The starting design was a three-helix minibinder set against a PadR N-terminal domain-containing transcription regulator from Candidatus Altarchaeales.

Target: MKITKKDKDEKKGEVNKEDKDLTNEEVLTSWINEKFIKTFGKIYMLSLVSKGHNHGYEILKFLKDNFSIDASAPLIYSILDNLEKDGFISGIWKHKKGKPDKKEFVITEKGAKLLEIARTKIFDISQNMLKNGD

Starting binder: SSLREKIPKKLLFLFFAAIFQHFDIKNEKILSEFFKKAHKLLVKYLRKVLKTDDPEELKKIFKDAKKDVEKLMKALEKKIEEAEQ

In silico complex, binder last:
Amino acid sequence: MKITKKDKDEKKGEVNKEDKDLTNEEVLTSWINEKFIKTFGKIYMLSLVSKGHNHGYEILKFLKDNFSIDASAPLIYSILDNLEKDGFISGIWKHKKGKPDKKEFVITEKGAKLLEIARTKIFDISQNMLKNGD
Amino acid sequence: SSLREKIPKKLLFLFFAAIFQHFDIKNEKILSEFFKKAHKLLVKYLRKVLKTDDPEELKKIFKDAKKDVEKLMKALEKKIEEAEQ
Repeated sequence: MKITKKDKDEKKGEVNKEDKDLTNEEVLTSWINEKFIKTFGKIYMLSLVSKGHNHGYEILKFLKDNFSIDASAPLIYSILDNLEKDGFISGIWKHKKGKPDKKEFVITEKGAKLLEIARTKIFDISQNMLKNGD
Repeated sequence: SSLREKIPKKLLFLFFAAIFQHFDIKNEKILSEFFKKAHKLLVKYLRKVLKTDDPEELKKIFKDAKKDVEKLMKALEKKIEEAEQ
């Protein structure tokens, strides 16, 4: 059915349209921020949880306040849900009177091991890139 | 072909890896300033990449980016030492 393919093509076209506008500094900045979250988001979210940033709103606020990144809330919550599903973080529901329930995350031992492996691998790749003597 | 295909993944990784290597920085103001400087450098070099198809100019852009990343990381380490004293 061409309608389904057209919907996917429109989504791809929207991405390609953003690529066409990448010579604009504001568009490029936004694209870089999105790429950072999509590429390093899991590991960086895991790192933020390990530092005590323990629920989705605080992570969104941290990204905005410190990195000027207006991340998609659904994207951030999806990353956190996947990390929990895979056992890298653990969520505890907290109830405070007059407030909606919130889920607070802590890093697990499995998550801490993943973070250390990722740190080592990313460092090694970075050192190889710097040593190749362009 | 799209402009996205012109962006070398190694250039993105160079900057993103530098940011990640310092995720343990406890001083959030120092981390924030480092991210902003790294991000600004990445924008600078990506704009240069998008303006050329010359393979030799692309090599020079990447070489210069590596030098600037090294300089930025050294400046960061100095700021961390100063804040700990």

Binder helix 1 laid Phe13, Phe16, Phe20 and Phe23 across a largely hydrophobic target surface that included Phe36, Phe40, Tyr44 and Ile122. Helix 2 ran from the target's Asn66 and Phe67 toward its Leu28 and Ile32, while helix 3 touched its Met129 and Leu130. All structures and outcomes here were computed, and none was measured in an assay. Each round edited the binder's best version so far, called the reference, and was compared with it.

Round 1 made S32Y, F35K, L46V and R47Y in helix 2, and the design ranked far worse than the start. Binder position 32 lost its hydrogen bond to the target's Asn66 backbone, Lys35 gave up target Ile69, and the shorter Val46 no longer reached target Ile32. Binder Tyr47 traded a salt bridge with target Glu25 for packing and backbone hydrogen bonds. Thinner hydrophobic packing may have outweighed those additions.

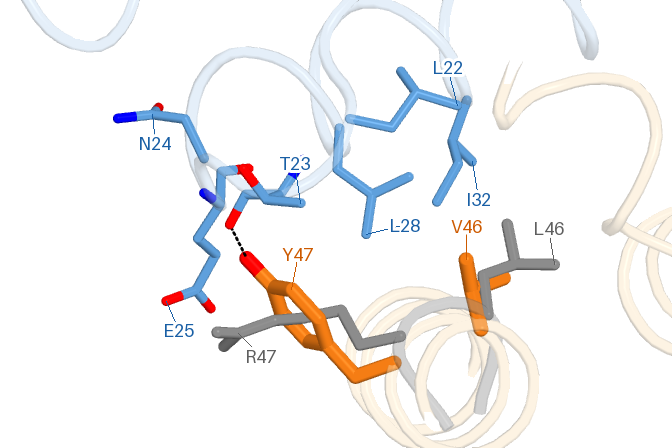
R47Y and L46V near target Thr23, Glu25, Leu28 and Ile32, with old side chains gray, new ones orange and target residues blue. Only one of the repeated predictions is pictured each time, with dashes for its possible hydrogen bonds; the text goes by what most predictions agree on, which may be fewer bonds.

Round 2 brought L12F, Q21E and F23I to helix 1, and the calculation favored them. Binder Leu12 had touched only target Trp31, whereas Phe12 also reached Lys35, Phe36, Thr39 and Phe40, a plausible benefit of a broad ring on an aromatic surface. Binder Glu21 lost the hydrogen bond to target Ser126 but formed a backbone one with Arg119. The smaller Ile23 kept target Tyr44 and Arg119. All three edits entered the reference.

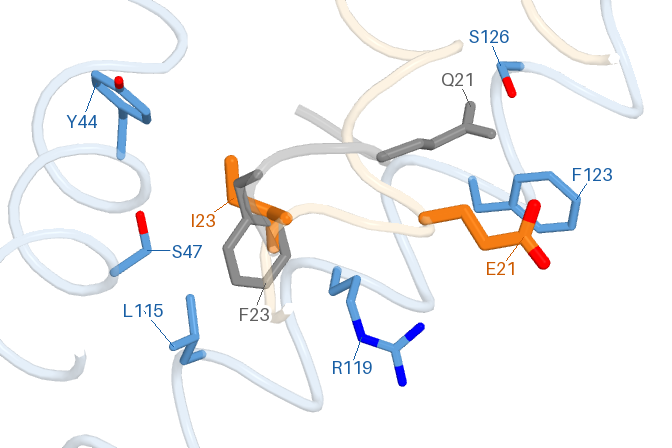
F23I and Q21E beside target Tyr44, Ser47, Arg119, Phe123 and Ser126.

With F12W, L31M and R47Q in round 3, computed binding fell sharply. Binder Trp12 lost target Phe36, and neighboring Phe13 came away from target Ile122, Ile125 and Ser126, suggesting that the larger ring shifted helix 1. Binder Met31 remained marginal, and Gln47 touched target Leu28 as arginine had.

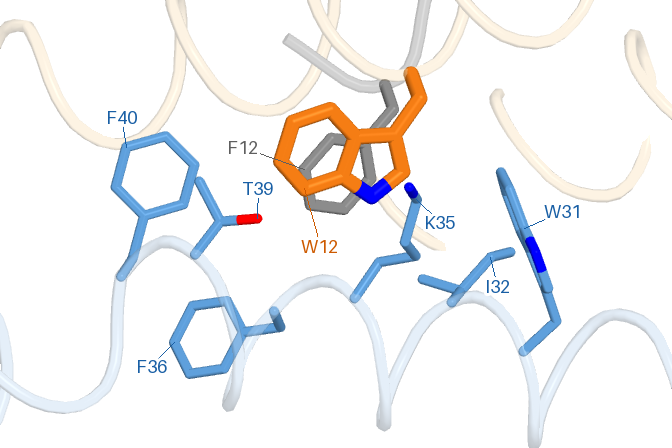
F12W among target Trp31, Lys35, Phe36, Thr39 and Phe40.

Round 4 combined F16G, F20L, D24Q and F35G, and outperformed the reference in silico. Binder positions 16 and 35 surrendered their aromatic packing, but Gly16 formed a backbone hydrogen bond with target Tyr44. Binder Leu20 lay against target Ile43, Tyr44, Arg119 and Ile122, and Gln24, previously a peripheral aspartate, bonded to the target's Ser47 backbone. Less bulk may have let the helices settle differently. The four edits were carried forward together.

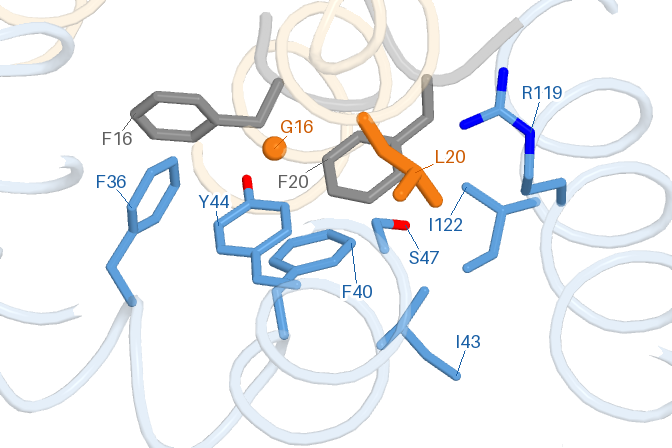
F20L and F16G near target Phe36, Phe40, Ile43, Tyr44 and Ile122.

F13D, F15P and E28L followed in round 5, with a strongly negative predicted effect. The model could no longer place the binder reliably. Binder Phe13 had nestled against target Phe40, Ile122, Ile125 and Met129, a poor environment for a charged aspartate. Binder positions 15 and 28 had only grazed the target, but proline could also have disrupted helix 1.

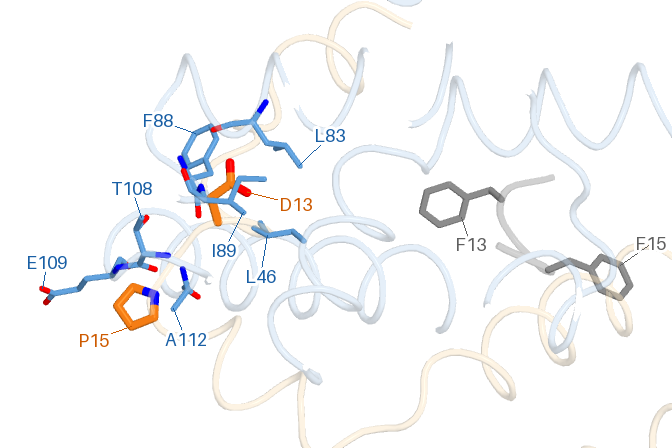
F13D and F15P laid onto the earlier design's pose, with target Leu46, Leu83, Phe88 and Ile89 among the residues drawn.

Round 6 tried I23A, S32R and E70P, which the calculation heavily disfavored. Binder Ile23 had packed against target Leu48 and Phe67; alanine touched Tyr44 instead, probably leaving space unfilled. Binder Arg32 stopped packing against target Asn66, and His39 lost its hydrogen bond to target Asn33. Pro70 still touched target Leu130, though it may have strained binder helix 3.

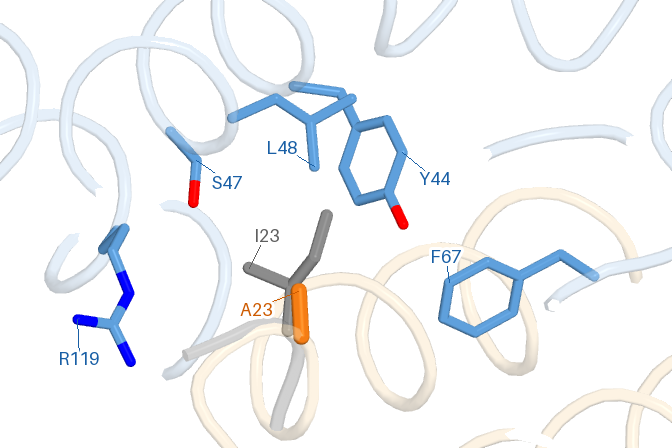
I23A with target Tyr44, Leu48 and Phe67.

In round 7, G16V, L50E and K63R ranked well below the reference. Binder Val16 kept the backbone bond to target Tyr44 and added packing against it and Phe40, yet Ile19 lost target Phe36 and the His39 bond to target Asn33 vanished. Binder Glu50 touched target Leu22 instead of Leu28, putting a charge by hydrophobic residues, which may have been costly. Position 63 made no lasting contact either way.

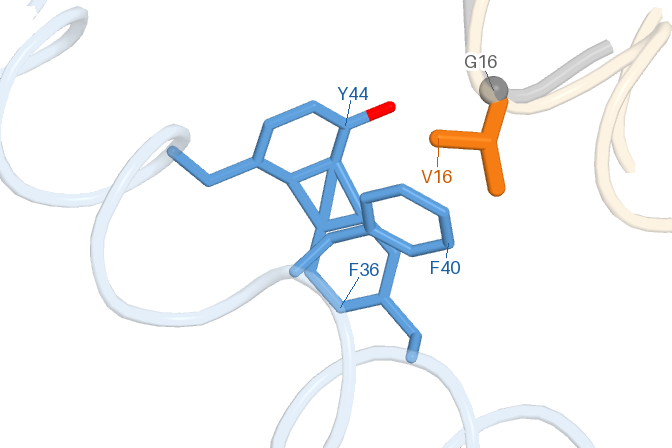
G16V next to target Phe36, Phe40 and Tyr44.

Round 8 introduced K10R, L20K, L42R and L50I, and underperformed by a wide margin in silico. No dependable bound arrangement emerged. Binder Leu20 had contacted target Ile43 and Ile122, and Leu42 target Ile32 and Phe36, so two hydrophobic sites received charges, with Lys20 also close to the target's positive Arg119. These seem likelier causes than the conservative edits at binder positions 10 and 50, which had touched target Met129 and Leu28.

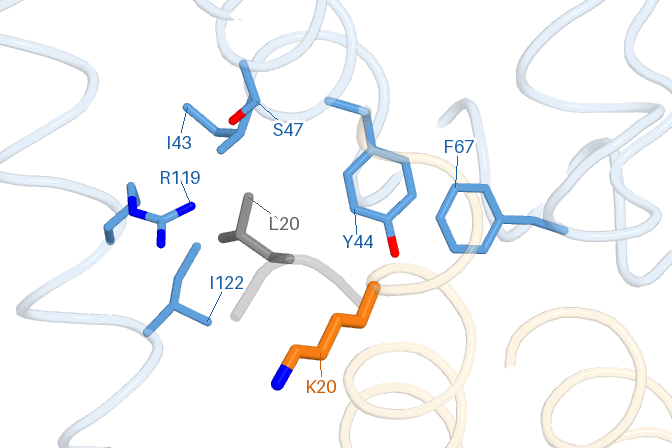
L20K laid onto the earlier design's pose, near target Ile43, Tyr44, Arg119 and Ile122.

H22I, R47I and K79A made up round 9, and computed binding went up. Binder His22 had lacked a stable partner, whereas Ile22 reached target Phe67. Binder Ile47 kept the contact with target Leu28, now with a wholly nonpolar side chain, and position 79 stayed off the interface. Binder Leu31 and Ser32 also gained contacts with target Asn66. Better hydrophobic matching is a reasonable reading, and this design became the reference.

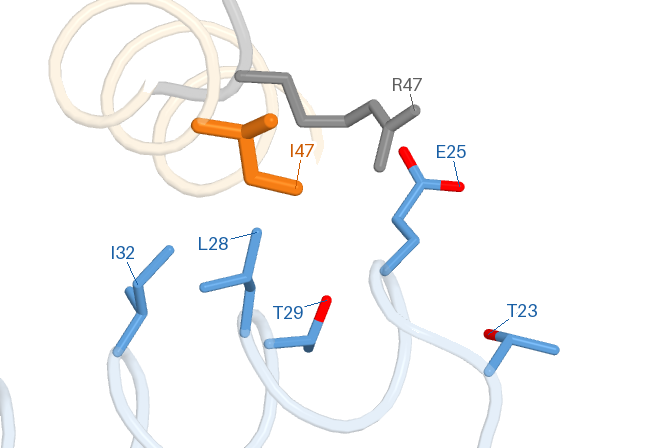
R47I beside target Glu25, Leu28, Thr29 and Ile32.

Round 10 applied E21S, S32D, K36F and F62I, and the predicted effect was negative. Binder Ser32 had hydrogen-bonded to target Asn66, but aspartate only brushed it and Asp65, whose like charge may have repelled it. Binder Phe36 kept lysine's backbone bond to target Asn66, while positions 21 and 62 lost already faint contacts.

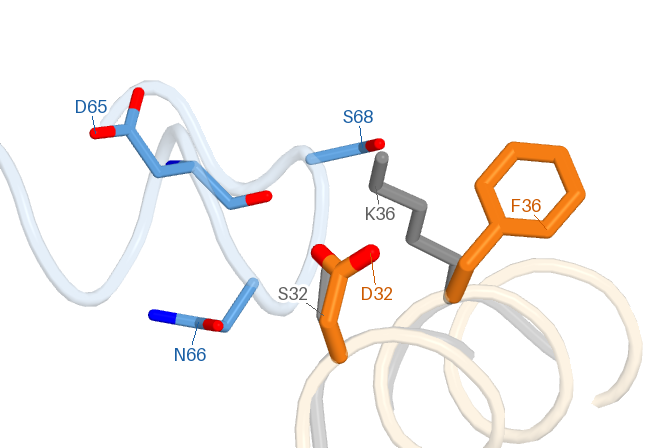
K36F and S32D by target Asp65, Asn66 and Ser68.

After K10E, F13M, L31T and F62S in round 11, computed binding was about unchanged, so the reference stood. Binder Met13 retained target Phe40, Ile125 and Met129 while releasing Ile122 and Ser126, suggesting that a flexible hydrophobe could stand in for the ring. Binder Glu10 lost a backbone bond to target Asp134, Thr31 lost target Phe62, and Ser62 drifted out of contact, all without evident net cost.

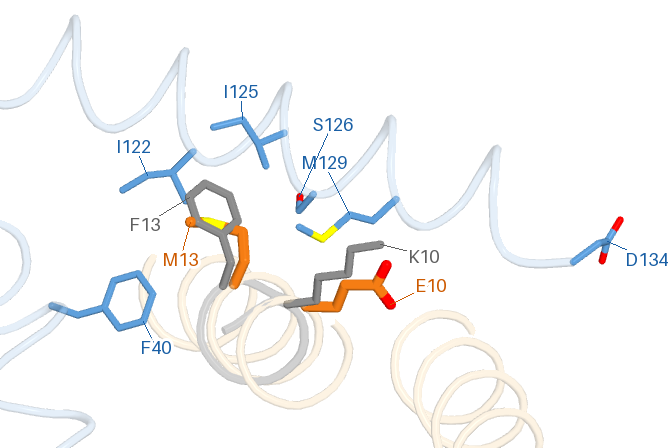
F13M and K10E with target Phe40, Ile122, Ile125, Met129 and Asp134.

Round 12 paired L20K with I23Q and H39R, and the design ranked much worse. As with the earlier Lys20 variant, the binding pose was uncertain. Binder Leu20 and Ile23 had covered hydrophobic target residues around Tyr44, which polar replacements probably suited poorly. Binder His39 had bridged target Asn33 and the Phe67 backbone, a spacing that the longer arginine might not match.

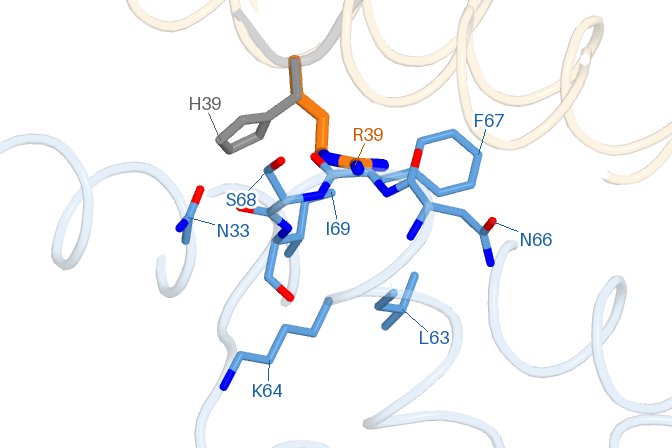
H39R laid onto the earlier design's pose, near target Asn33, Phe67, Ser68 and Ile69.

The edits in round 13 were F15R, I19V and K66E, and the calculation strongly disfavored them. Binder Lys66 had hydrogen-bonded to the backbone of target Met129, Asn132 and Gly133, at a helix end where exposed carbonyls generally welcome positive charge. Glutamate lost those bonds. Binder Val19 lost target Phe36, and although Arg15 gained contacts with target Phe36, Phe67 and Ile69, the His39 bond to target Asn33 disappeared.

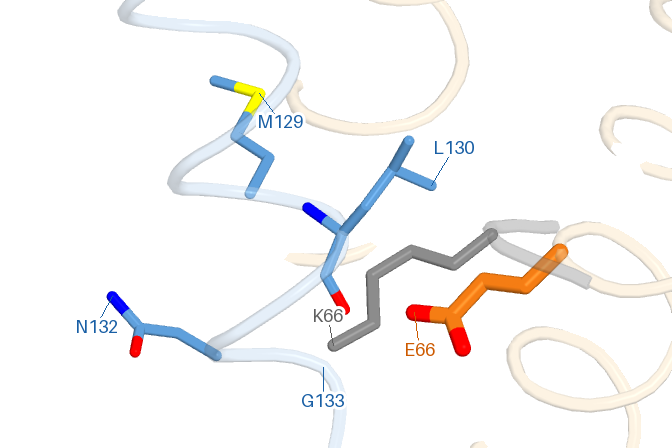
K66E at target Met129, Leu130, Asn132 and Gly133.

Round 14 tested F12L, G16F and L20F, which ranked about level with the reference and were not kept. Binder Phe16 packed against target Phe40, Tyr44 and Ile122 while preserving the Tyr44 backbone bond. Binder Phe20 added target Leu115, and Leu12 moved from target Lys35 and Phe36 to Phe40. Restoring both rings was tolerated here, so the round 4 gain could not simply be credited to their removal.

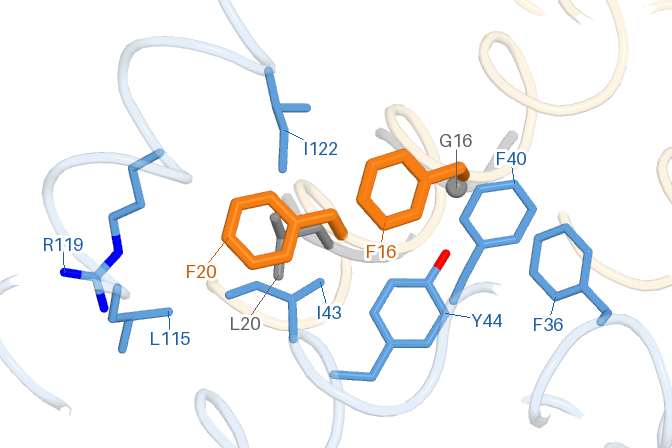
L20F and G16F among target Phe40, Ile43, Tyr44, Leu115 and Ile122.

G16P, L20M and S32A, in round 15, sent computed binding steeply down. Binder Pro16 added packing against target Phe36 and Phe40, but proline lacks the amide hydrogen that a helix needs and may have distorted helix 1. Binder Met20 and Phe13 both lost target Ile122, and Ala32 gave up serine's hydrogen bond to target Asn66.

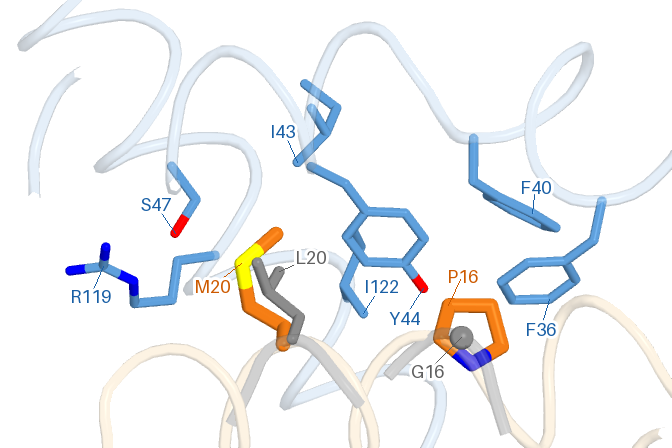
L20M and G16P near target Phe36, Phe40, Tyr44 and Ile122.

Round 16 made F12Y, F13M and E70F, with an essentially neutral predicted effect that left the reference in place. Binder Tyr12 matched phenylalanine's contacts with target Lys35 and Phe36, and Met13 again held target Phe40, Ile125 and Met129. Binder Phe70 only skimmed target Leu130, against which glutamate had packed, so the added ring apparently offered little.

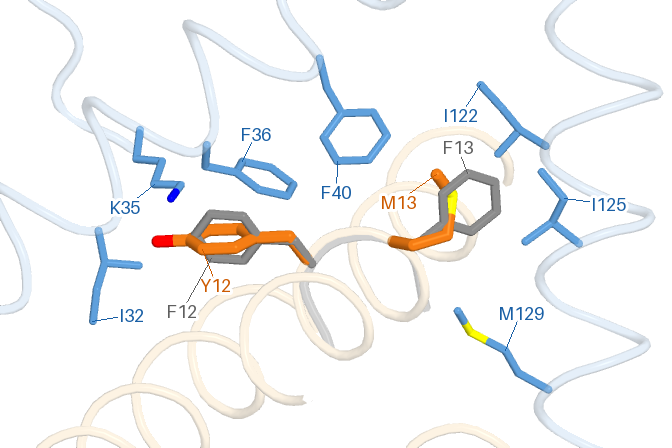
F13M and F12Y with target Lys35, Phe36, Phe40, Ile125 and Met129.

In round 17, F12W, H39L, L46W and F62N greatly underperformed in silico. Binder Leu39 still packed against target Phe67, Ser68 and Ile69, but could not reproduce histidine's hydrogen bonds to Asn33 and the Phe67 backbone, a plausible source of the drop. Binder Trp12 added target Phe40, Trp46 kept target Ile32, and Asn62 stayed peripheral. Binder Ile47 lost target Leu28, perhaps because of the bulk beside it.

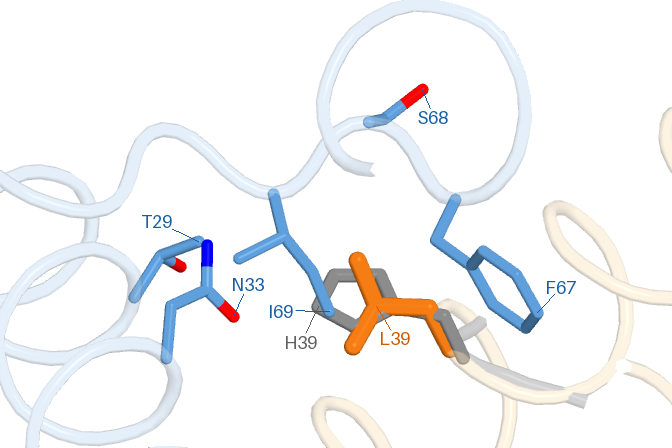
H39L beside target Asn33, Phe67, Ser68 and Ile69.

The best design overall came from round 9. It carried L12F, F16G, F20L, Q21E, H22I, F23I, D24Q, F35G, R47I and K79A, ranked far better than the start, and had a confidently predicted interface.

Final binder: SSLREKIPKKLFFLFGAAILEIIQIKNEKILSEFGKKAHKLLVKYLIKVLKTDDPEELKKIFKDAKKDVEKLMKALEKAIEEAEQ

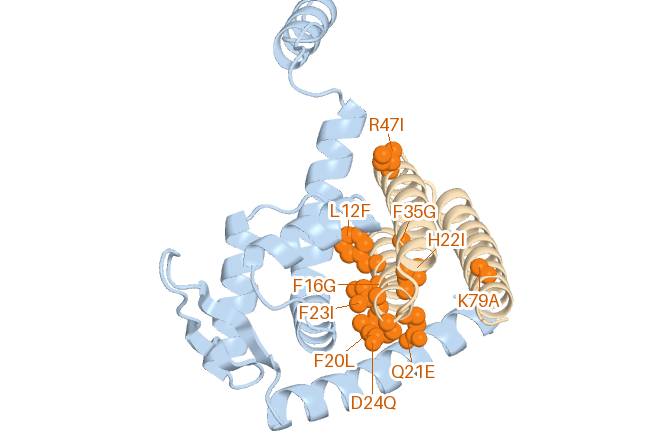
The final complex, with the target pale blue, the binder pale orange and side chains that differ from the start as orange spheres.

Because edits always came in groups, the preferences of single positions remain inferences. The predictions favored a hydrophobic face on binder helix 1: phenylalanine or methionine at 13 against target Phe40, Ile125 and Met129, leucine or phenylalanine at 20 against target Ile43, Tyr44 and Ile122, and isoleucines at 19, 22 and 23 around target Phe67. Binder position 12 accepted phenylalanine, tyrosine or leucine, and 16 accepted glycine or phenylalanine. On helix 2, the favored design set Leu42, Leu46 and Ile47 against the target's Ile32 and Leu28 patch.

Around that core, the predictions favored specific polar partners: binder Ser32 for target Asn66, binder His39 for target Asn33 and the Phe67 backbone, and binder Lys66 for the target backbone near Gly133. Every design that replaced one of these ranked worse. The predictions also argued against charges at binder positions 13, 20 and 42, alanine or glutamine at 23, tryptophan at 12, valine at 16, and proline within the helices.